# Mutations in a nanobody directed at CyaY

Target, iron-sulfur cluster assembly protein CyaY from Sutterellaceae: MTETEFLEASEALMQQVENAVDAAELDVECDRTGNVLTIEADSGEQIVINRHTPTQQMWLATRKGGLHFENSDGKWRNTRDGTTFESALQAALNFVCEEDVSFSLD

Starting nanobody: QVQLVESGGGLVRPGGSLRLSCAASGSSSTAAIMGWYRQAPGKQRELVARIYSDGDTDYADSVKGRFTISRDNAKNAVYLQMNSLKPEDTAVYYCNAFLVGRGAGEYWGQGTQVTVSS

In silico complex, binder last:
């Protein structure tokens, strides 16, 4: 994937996340500064999503640890186990919100 | 505010060893991922090794078996033990950290030069 294609795909994903979090009306605050998107729950727990250009990866982290995803044929998958970014974000939202929340990137 | 400070670079002969150190100062935040990247003149910055908060690691194929990454979570510090150094390992080595919590985000150090030459 070219750097331009990566920047376009990663920007699309970050916009998609922002829109989906807003649409889900969760008790979280979503804030974007450059390559970093932060989702903060009322508890102060955070999800941090980072566009990591040197490796052409999207990174996702909570207090429990970090994950990184590569794009293959339009899909973002965890480089270690192949799970999707959406699945990982769902799990992260459940963690920071301390409950199973209703959420979809679509 | 948050600063990554590298140390341990230098000049070494082929076959020698160096140990790089990096610590995040100015933050009590946990580093979810820490790592070392390198950039040789005229080349793109590349991953050397990274380590996750649970201790899992990734290594570039070119350094597997020769380099070992480790971390001290209490200090938000990361280390790179470089053994059996080769001239092709010559580069500026950069520390990278991805923090969560107060001061969340990605941080890079200023770099430390490693030169492997006779």
């Amino acid at each position: 994937m070219t750097e331009t294609e990566f920047l376009e795909a990663s920007e699309a994903l970050m916009q998609q996340v922002e829109n989906a979090v807003d649409a889900a009306e969760l008790d979280v605050e979503c804030d974007r500064t450059g390559n970093v998107l932060t989702i903060e729950a009322d508890s102060g727990e955070q999800i941090v999503i980072n566009r990591h250009t040197p490796t052409q990866q999207m990174w996702l982290a909570t207090r429990k640890g970090g994950l990184h995803f590569e794009n293959s044929d339009g899909k973002w998958r965890n480089t270690r186990d192949g799970t999707t970014f959406e699945s990982a974000l769902q799990a992260a939202l459940n963690f920071v919100c301390e409950e199973d929340v209703s959420f979809s990137l679509d | 505010q948050v600063q990554l400070v590298e140390s341990g670079g230098g000049l070494v002969r082929p076959g020698g060893s160096l140990r790089l150190s990096c610590a995040a100062s100015g933050s009590s935040s946990t580093a979810a991922i820490m790592g070392w990247y390198r950039q040789a003149p005229g080349k793109q910055r590349e991953l050397v090794a990274r380590i996750y908060s649970d201790g899992d690691t990734d290594y570039a194929d070119s350094v597997k078996g020769r380099f070992t990454i480790s971390r001290d979570n209490a200090k938000n510090a990361v280390y790179l033990q470089m053994n059996s150094l080769k001239p092709e390992d010559t580069a500026v080595y950069y520390c990278n950290a991805f923090l969560v919590g107060r001061g969340a985000g990605e941080y890079w150090g200023q770099g430390t030069q490693v030169t492997v030459s006779s």

All structures and outcomes below are computed predictions, untested by experiment.

## Y to S at position 52, F to H at 98, E to V at 106

Binder Y52 contacts target G66, H68 and R80, binder F98 covers target V48, N50, W59 and A61, and binder E106 hydrogen-bonds to target H52. Scored against the target, the mutant shows a predicted loss in affinity, so the starting design remains the incumbent. No reliable pose emerges; lost aromatic packing or lost charge could be responsible.

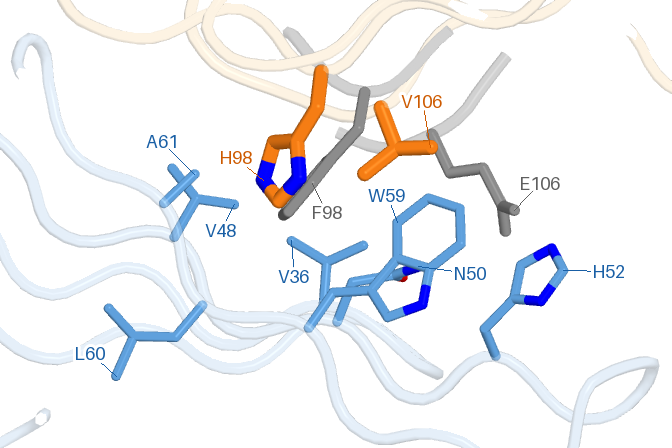
Mutations F98H and E106V (old side chains gray, new orange) near target V48, H52 and W59 (blue). In every panel, a dashed line is a polar contact in that particular model; the text follows the consensus of the predictions, so the two can differ.

## T to P at position 57

Binder T57, in CDR2, only grazes target R80. According to the model, proline likely has no effect on binding, and it is not kept. It makes no lasting contact, suggesting a peripheral position.

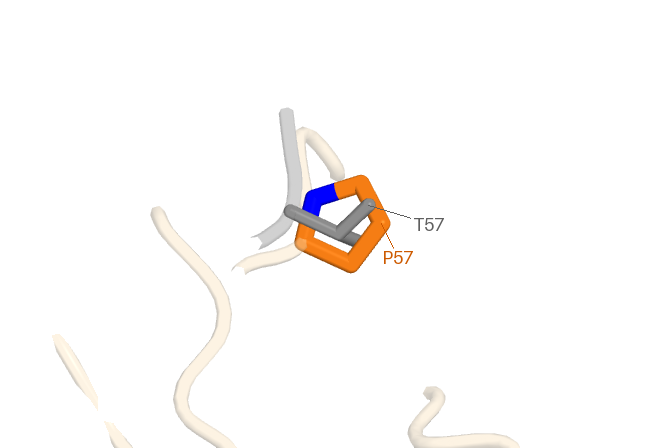
T to P at position 57, with no target residue close enough to show.

## D to E at position 56

Binder D56, in CDR2, rests against target R80 in a salt bridge. The mutant is predicted to bind about as strongly as the incumbent, which stays. The longer glutamate preserves the bridge, probably explaining the tie.

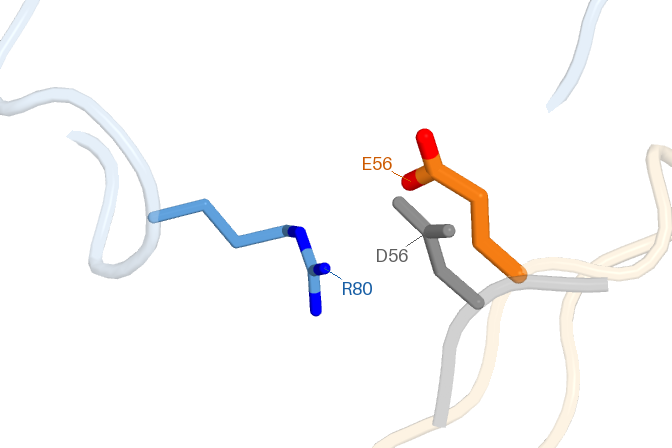
D to E at position 56, beside target R80.

## D to R at position 56, N to S at 96, A to I at 104

Binder D56 pairs with target R80. In CDR3, N96 brushes target H52 and W59, and A104 meets target V48. The mutant's modelled hold is weaker, and it is dropped. Its placement is uncertain, though an arginine facing target R80 may be repelled.

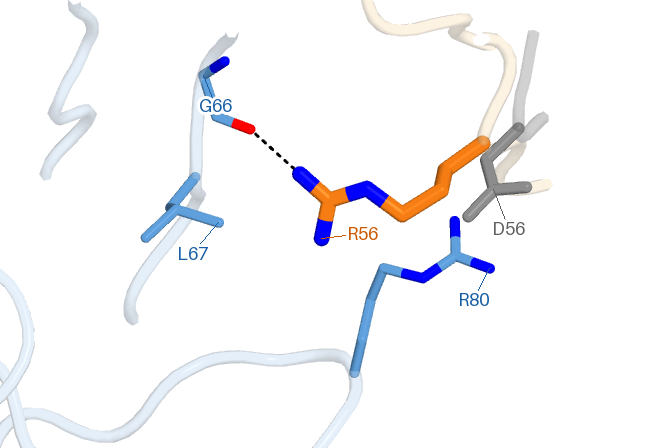
D to R at position 56, near target G66, L67 and R80.

## E to Q at position 106

Binder E106, in CDR3, hydrogen-bonds to target H52. The prediction is a worse binder, so glutamate stays. The mutant has no dependable pose. Glutamine is similar in size but neutral, which suggests that the negative charge matters.

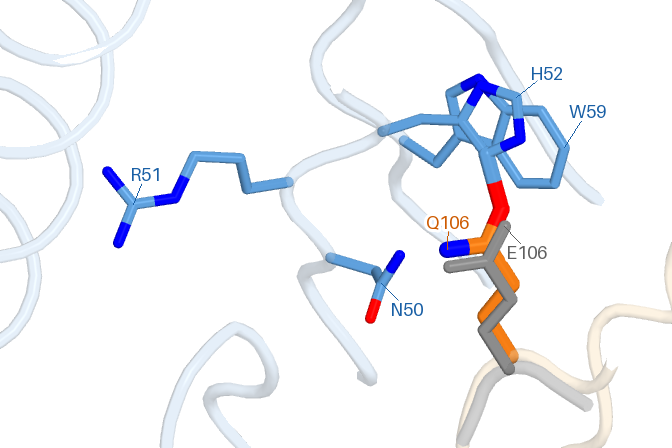
E to Q at position 106, near target N50 and H52.

## A to S at position 32, F to Y at 98, G to N at 101

Binder A32, in CDR1, touches target G65, binder F98 covers the patch around target W59, and binder G101 makes a backbone hydrogen bond to target Q46. These mutations are expected to make the binder inferior to the incumbent and are discarded. No clear pose results; each adds bulk and polarity, perhaps where the fit is close.

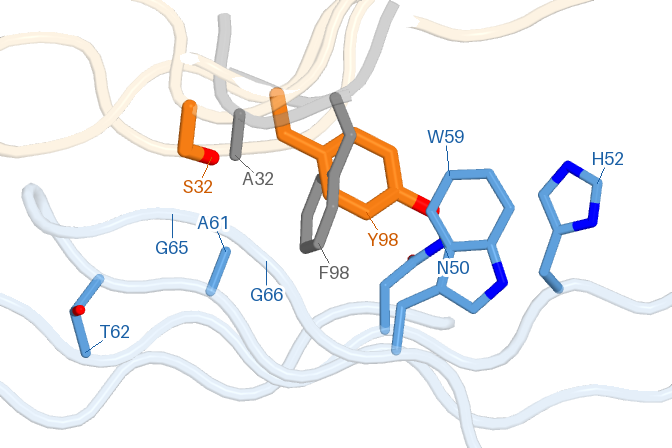
Mutations F98Y and A32S, near target W59, A61 and G65.

## D to Y at position 56

Binder D56 forms a salt bridge with target R80. The mutant shows a computed gain in affinity and becomes the incumbent. Y56 lies against R80, binder D54 takes over the bridge, and binder E106 gains contact with target N50. The arginine plausibly benefits from having both an aromatic and an acidic partner.

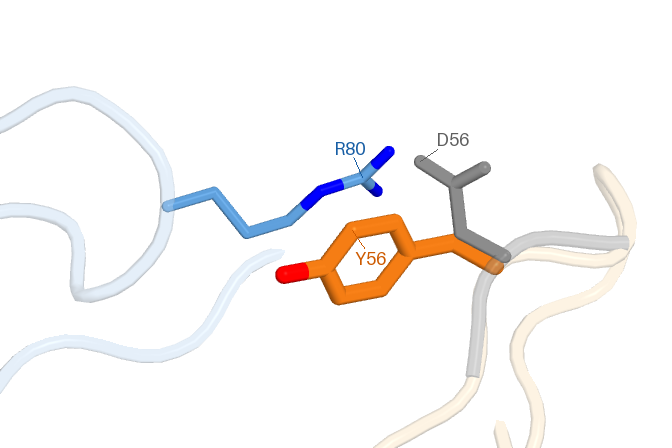
D to Y at position 56, beside target R80.

## S to L at position 53, F to L at 98

Binder S53 skims target K64 and G65, while binder F98 contacts target V48, N50, W59, L60 and A61. The model indicates that the pair likely enhances binding, and both are carried forward. L53 settles against target G65, and L98 retains the old contacts except L60. Binder N96 gains a hydrogen bond to target H52, while binder A104 leaves target V48. Improved nonpolar fit may be the cause, but neither leucine is tested alone.

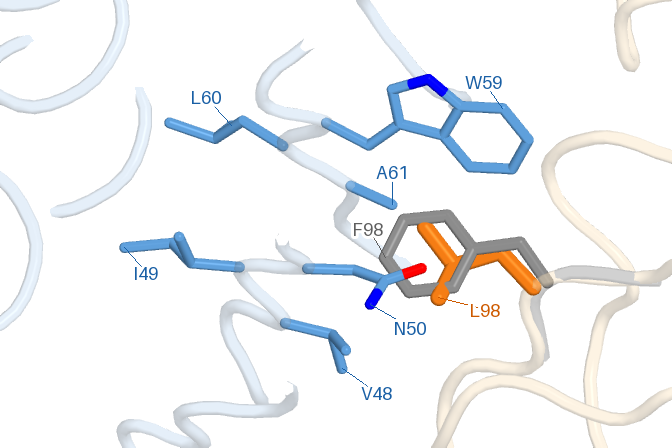
F to L at position 98, near target V48, N50 and W59.

## G to V at position 105

Binder G105, in CDR3, lightly touches target V36 and V48. The mutant is predicted to bind far more weakly than the incumbent and is rejected. It cannot be placed reliably. Valine may crowd the target or disfavor a backbone shape that glycine allows.

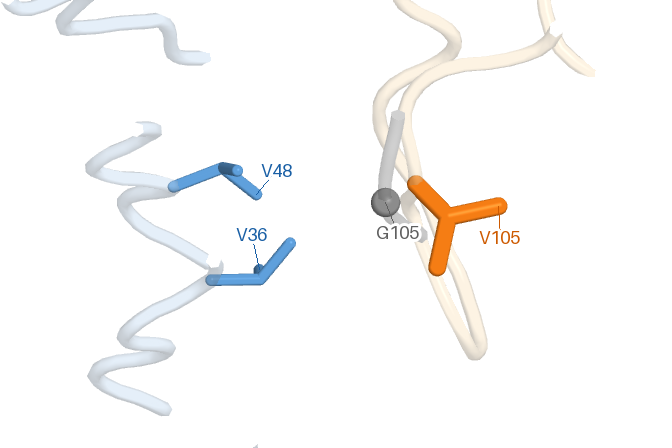
G to V at position 105, near target V36 and V48.

## I to H at position 33, L to Q at 98, V to W at 100

Binder I33 contacts target W59 and G66. Binder L98 and V100 share target V48 and A61, with L98 also reaching W59. The mutant's predicted hold is much weaker, and the incumbent stands. No trustworthy pose emerges; polar substitutions and a bulky tryptophan may disrupt this largely hydrophobic patch.

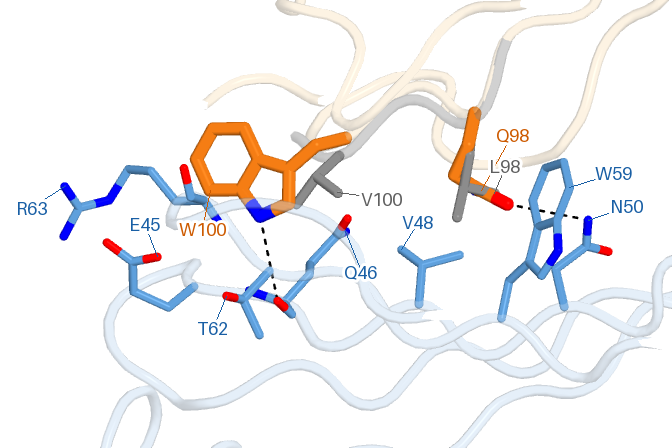
Mutations V100W and L98Q, near target V48, W59 and T62.

## Y to F at position 52, Y to L at 56, L to V at 99

Binder Y52 hydrogen-bonds to target H68, binder Y56 leans on target R80, and binder L99 grazes target V48. The computed result is a worse binder, which is set aside. The packing partners persist, but F52 lacks the hydroxyl for the hydrogen bond. That loss, or removal of the ring at 56, may contribute.

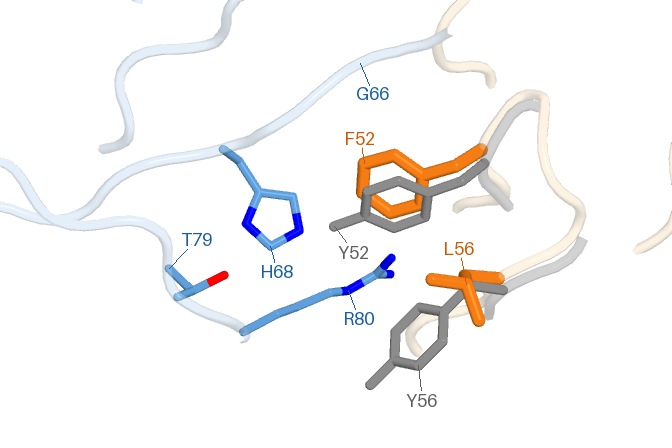
Mutations Y52F and Y56L, near target G66, H68 and R80.

## A to F at position 32, Y to F at 52

Binder A32 sits against target G65, and binder Y52 against target G66, H68 and R80. The mutant is expected to be far inferior to the incumbent and is not retained. Its pose is unresolved, possibly because a ring cannot fit where alanine approaches the target backbone.

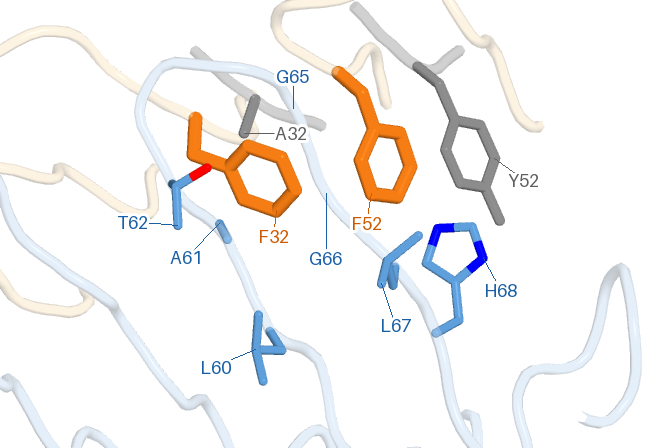
Mutations A32F and Y52F, near target G65, G66 and H68.

## T to I at position 30, Y to G at 52, E to D at 106

Binder T30, in CDR1, just reaches target R63. Binder Y52 contacts target G66, H68 and R80, and binder E106 hydrogen-bonds to target N50 and H52. The mutant shows a large predicted gain in affinity and becomes the incumbent.

I30 now presses against target R63, G52 has no stable contact, and D106 touches target N50 without the former hydrogen bonds. Binder L98 loses target A61. The new packing may help, but the contacts do not explain so large a gain, and no single mutation can be credited.

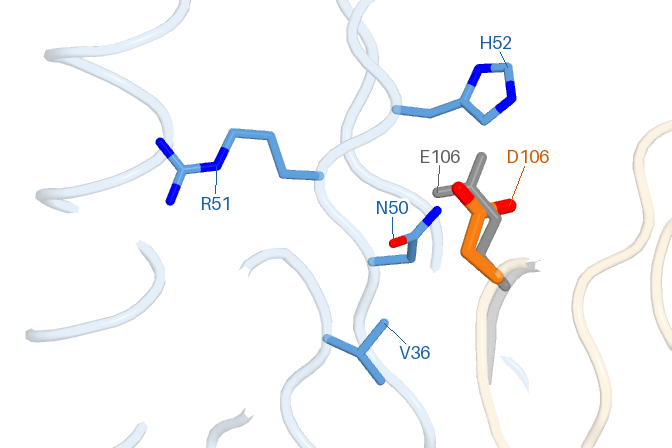
E to D at position 106, near target N50 and H52.

## A to L at position 32, L to N at 98, G to F at 105

Binder A32 meets target G65, binder L98 covers target V48, N50 and W59, and binder G105 brushes target V36. By the model's account, the mutations likely diminish binding sharply, and none is kept. No pose is convincing; crowding at 32 or 105 and polarity at 98 are all possible causes.

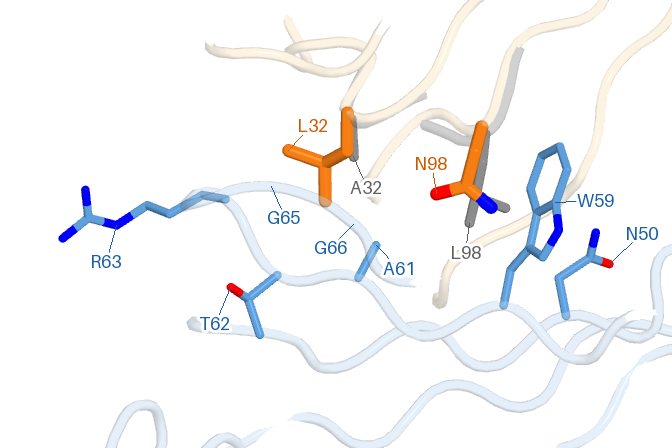
Mutations A32L and L98N, overlaid on the earlier design's pose, near target W59 and G65.

## R to G at position 50, Y to E at 56, L to F at 98

Binder R50 hydrogen-bonds to target Q57 and contacts target H68. Binder Y56 meets target R80, and binder L98 the patch around target W59. The mutant is predicted to bind far more weakly than the incumbent, which stays. Its placement is unclear. Earlier designs accommodate E56 and F98, so losing R50 is a plausible but unisolated cause.

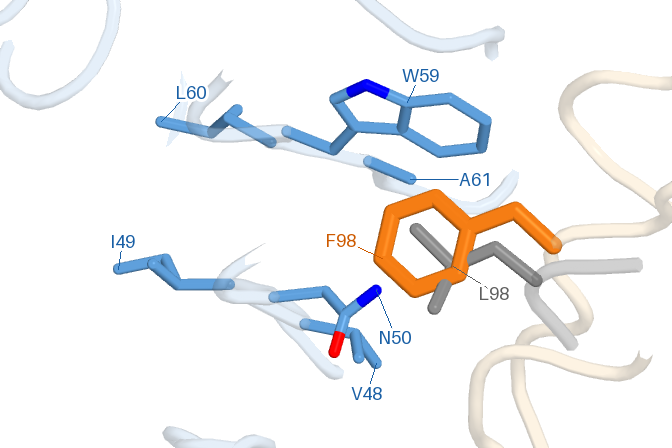
L to F at position 98, near target V48, N50 and W59.

## A to L at position 32, G to Q at 101, D to Q at 106

Binder A32, G101 and D106 engage target G65, Q46 and N50, respectively. The mutant's modelled hold is much weaker, and it is discarded. No reliable pose is found; enlarging the small residues or neutralizing position 106 could account for this.

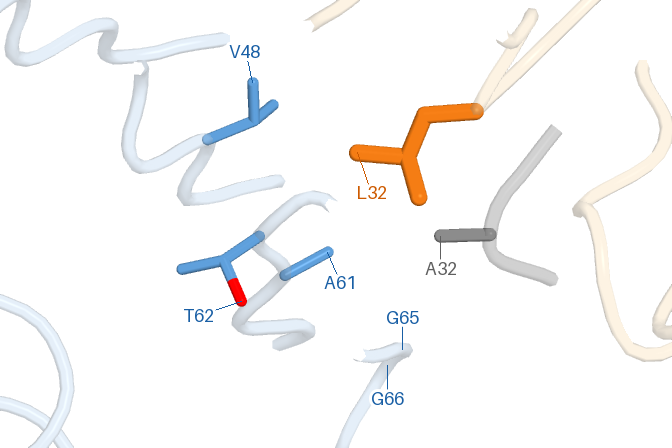
A to L at position 32, near target G65 and G66.

## The resulting design and the target's preferences

The best design carries I30, G52, L53, Y56, L98 and D106. Its interface is confidently modelled, and it is predicted to bind far better than the starting nanobody.

Final sequence: QVQLVESGGGLVRPGGSLRLSCAASGSSSIAAIMGWYRQAPGKQRELVARIGLDGYTDYADSVKGRFTISRDNAKNAVYLQMNSLKPEDTAVYYCNALLVGRGAGDYWGQGTQVTVSS

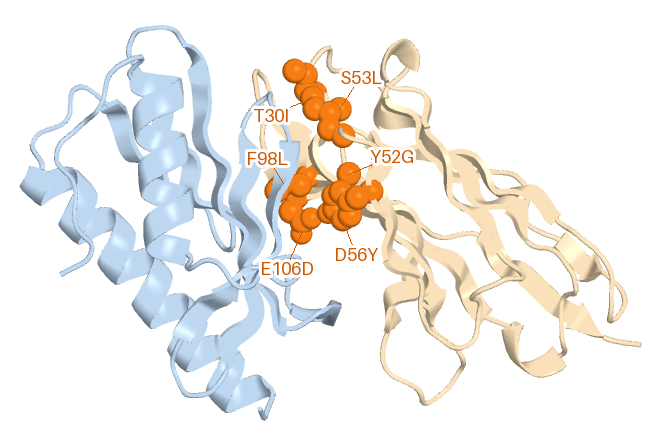
The final complex, with the target pale blue, the binder pale orange and mutated side chains as orange spheres.

The predictions favor hydrophobic side chains at binder positions 33, 98 and 100 over target V48, W59 and A61. Along the target loop, aliphatic binder I30 and L53 meet R63 and neighboring G65, while aromatic Y56 and acidic D54 share target R80. Hydrogen bonds run from binder R50, N96 and the G101 backbone to target Q57, H52 and Q46, respectively. Framework Y37 and W108 cover target H52 and P54, and an acidic residue is preferred at binder position 106.

The predictions disfavor neutralizing position 106 or enlarging binder G105. On the weaker evidence of combined mutations, they also disfavor bulk at 32 or 101, polar residues at 98, positive charge at 56 and removal of binder R50. Binder Y52, despite its contacts, is dispensable in the final combination.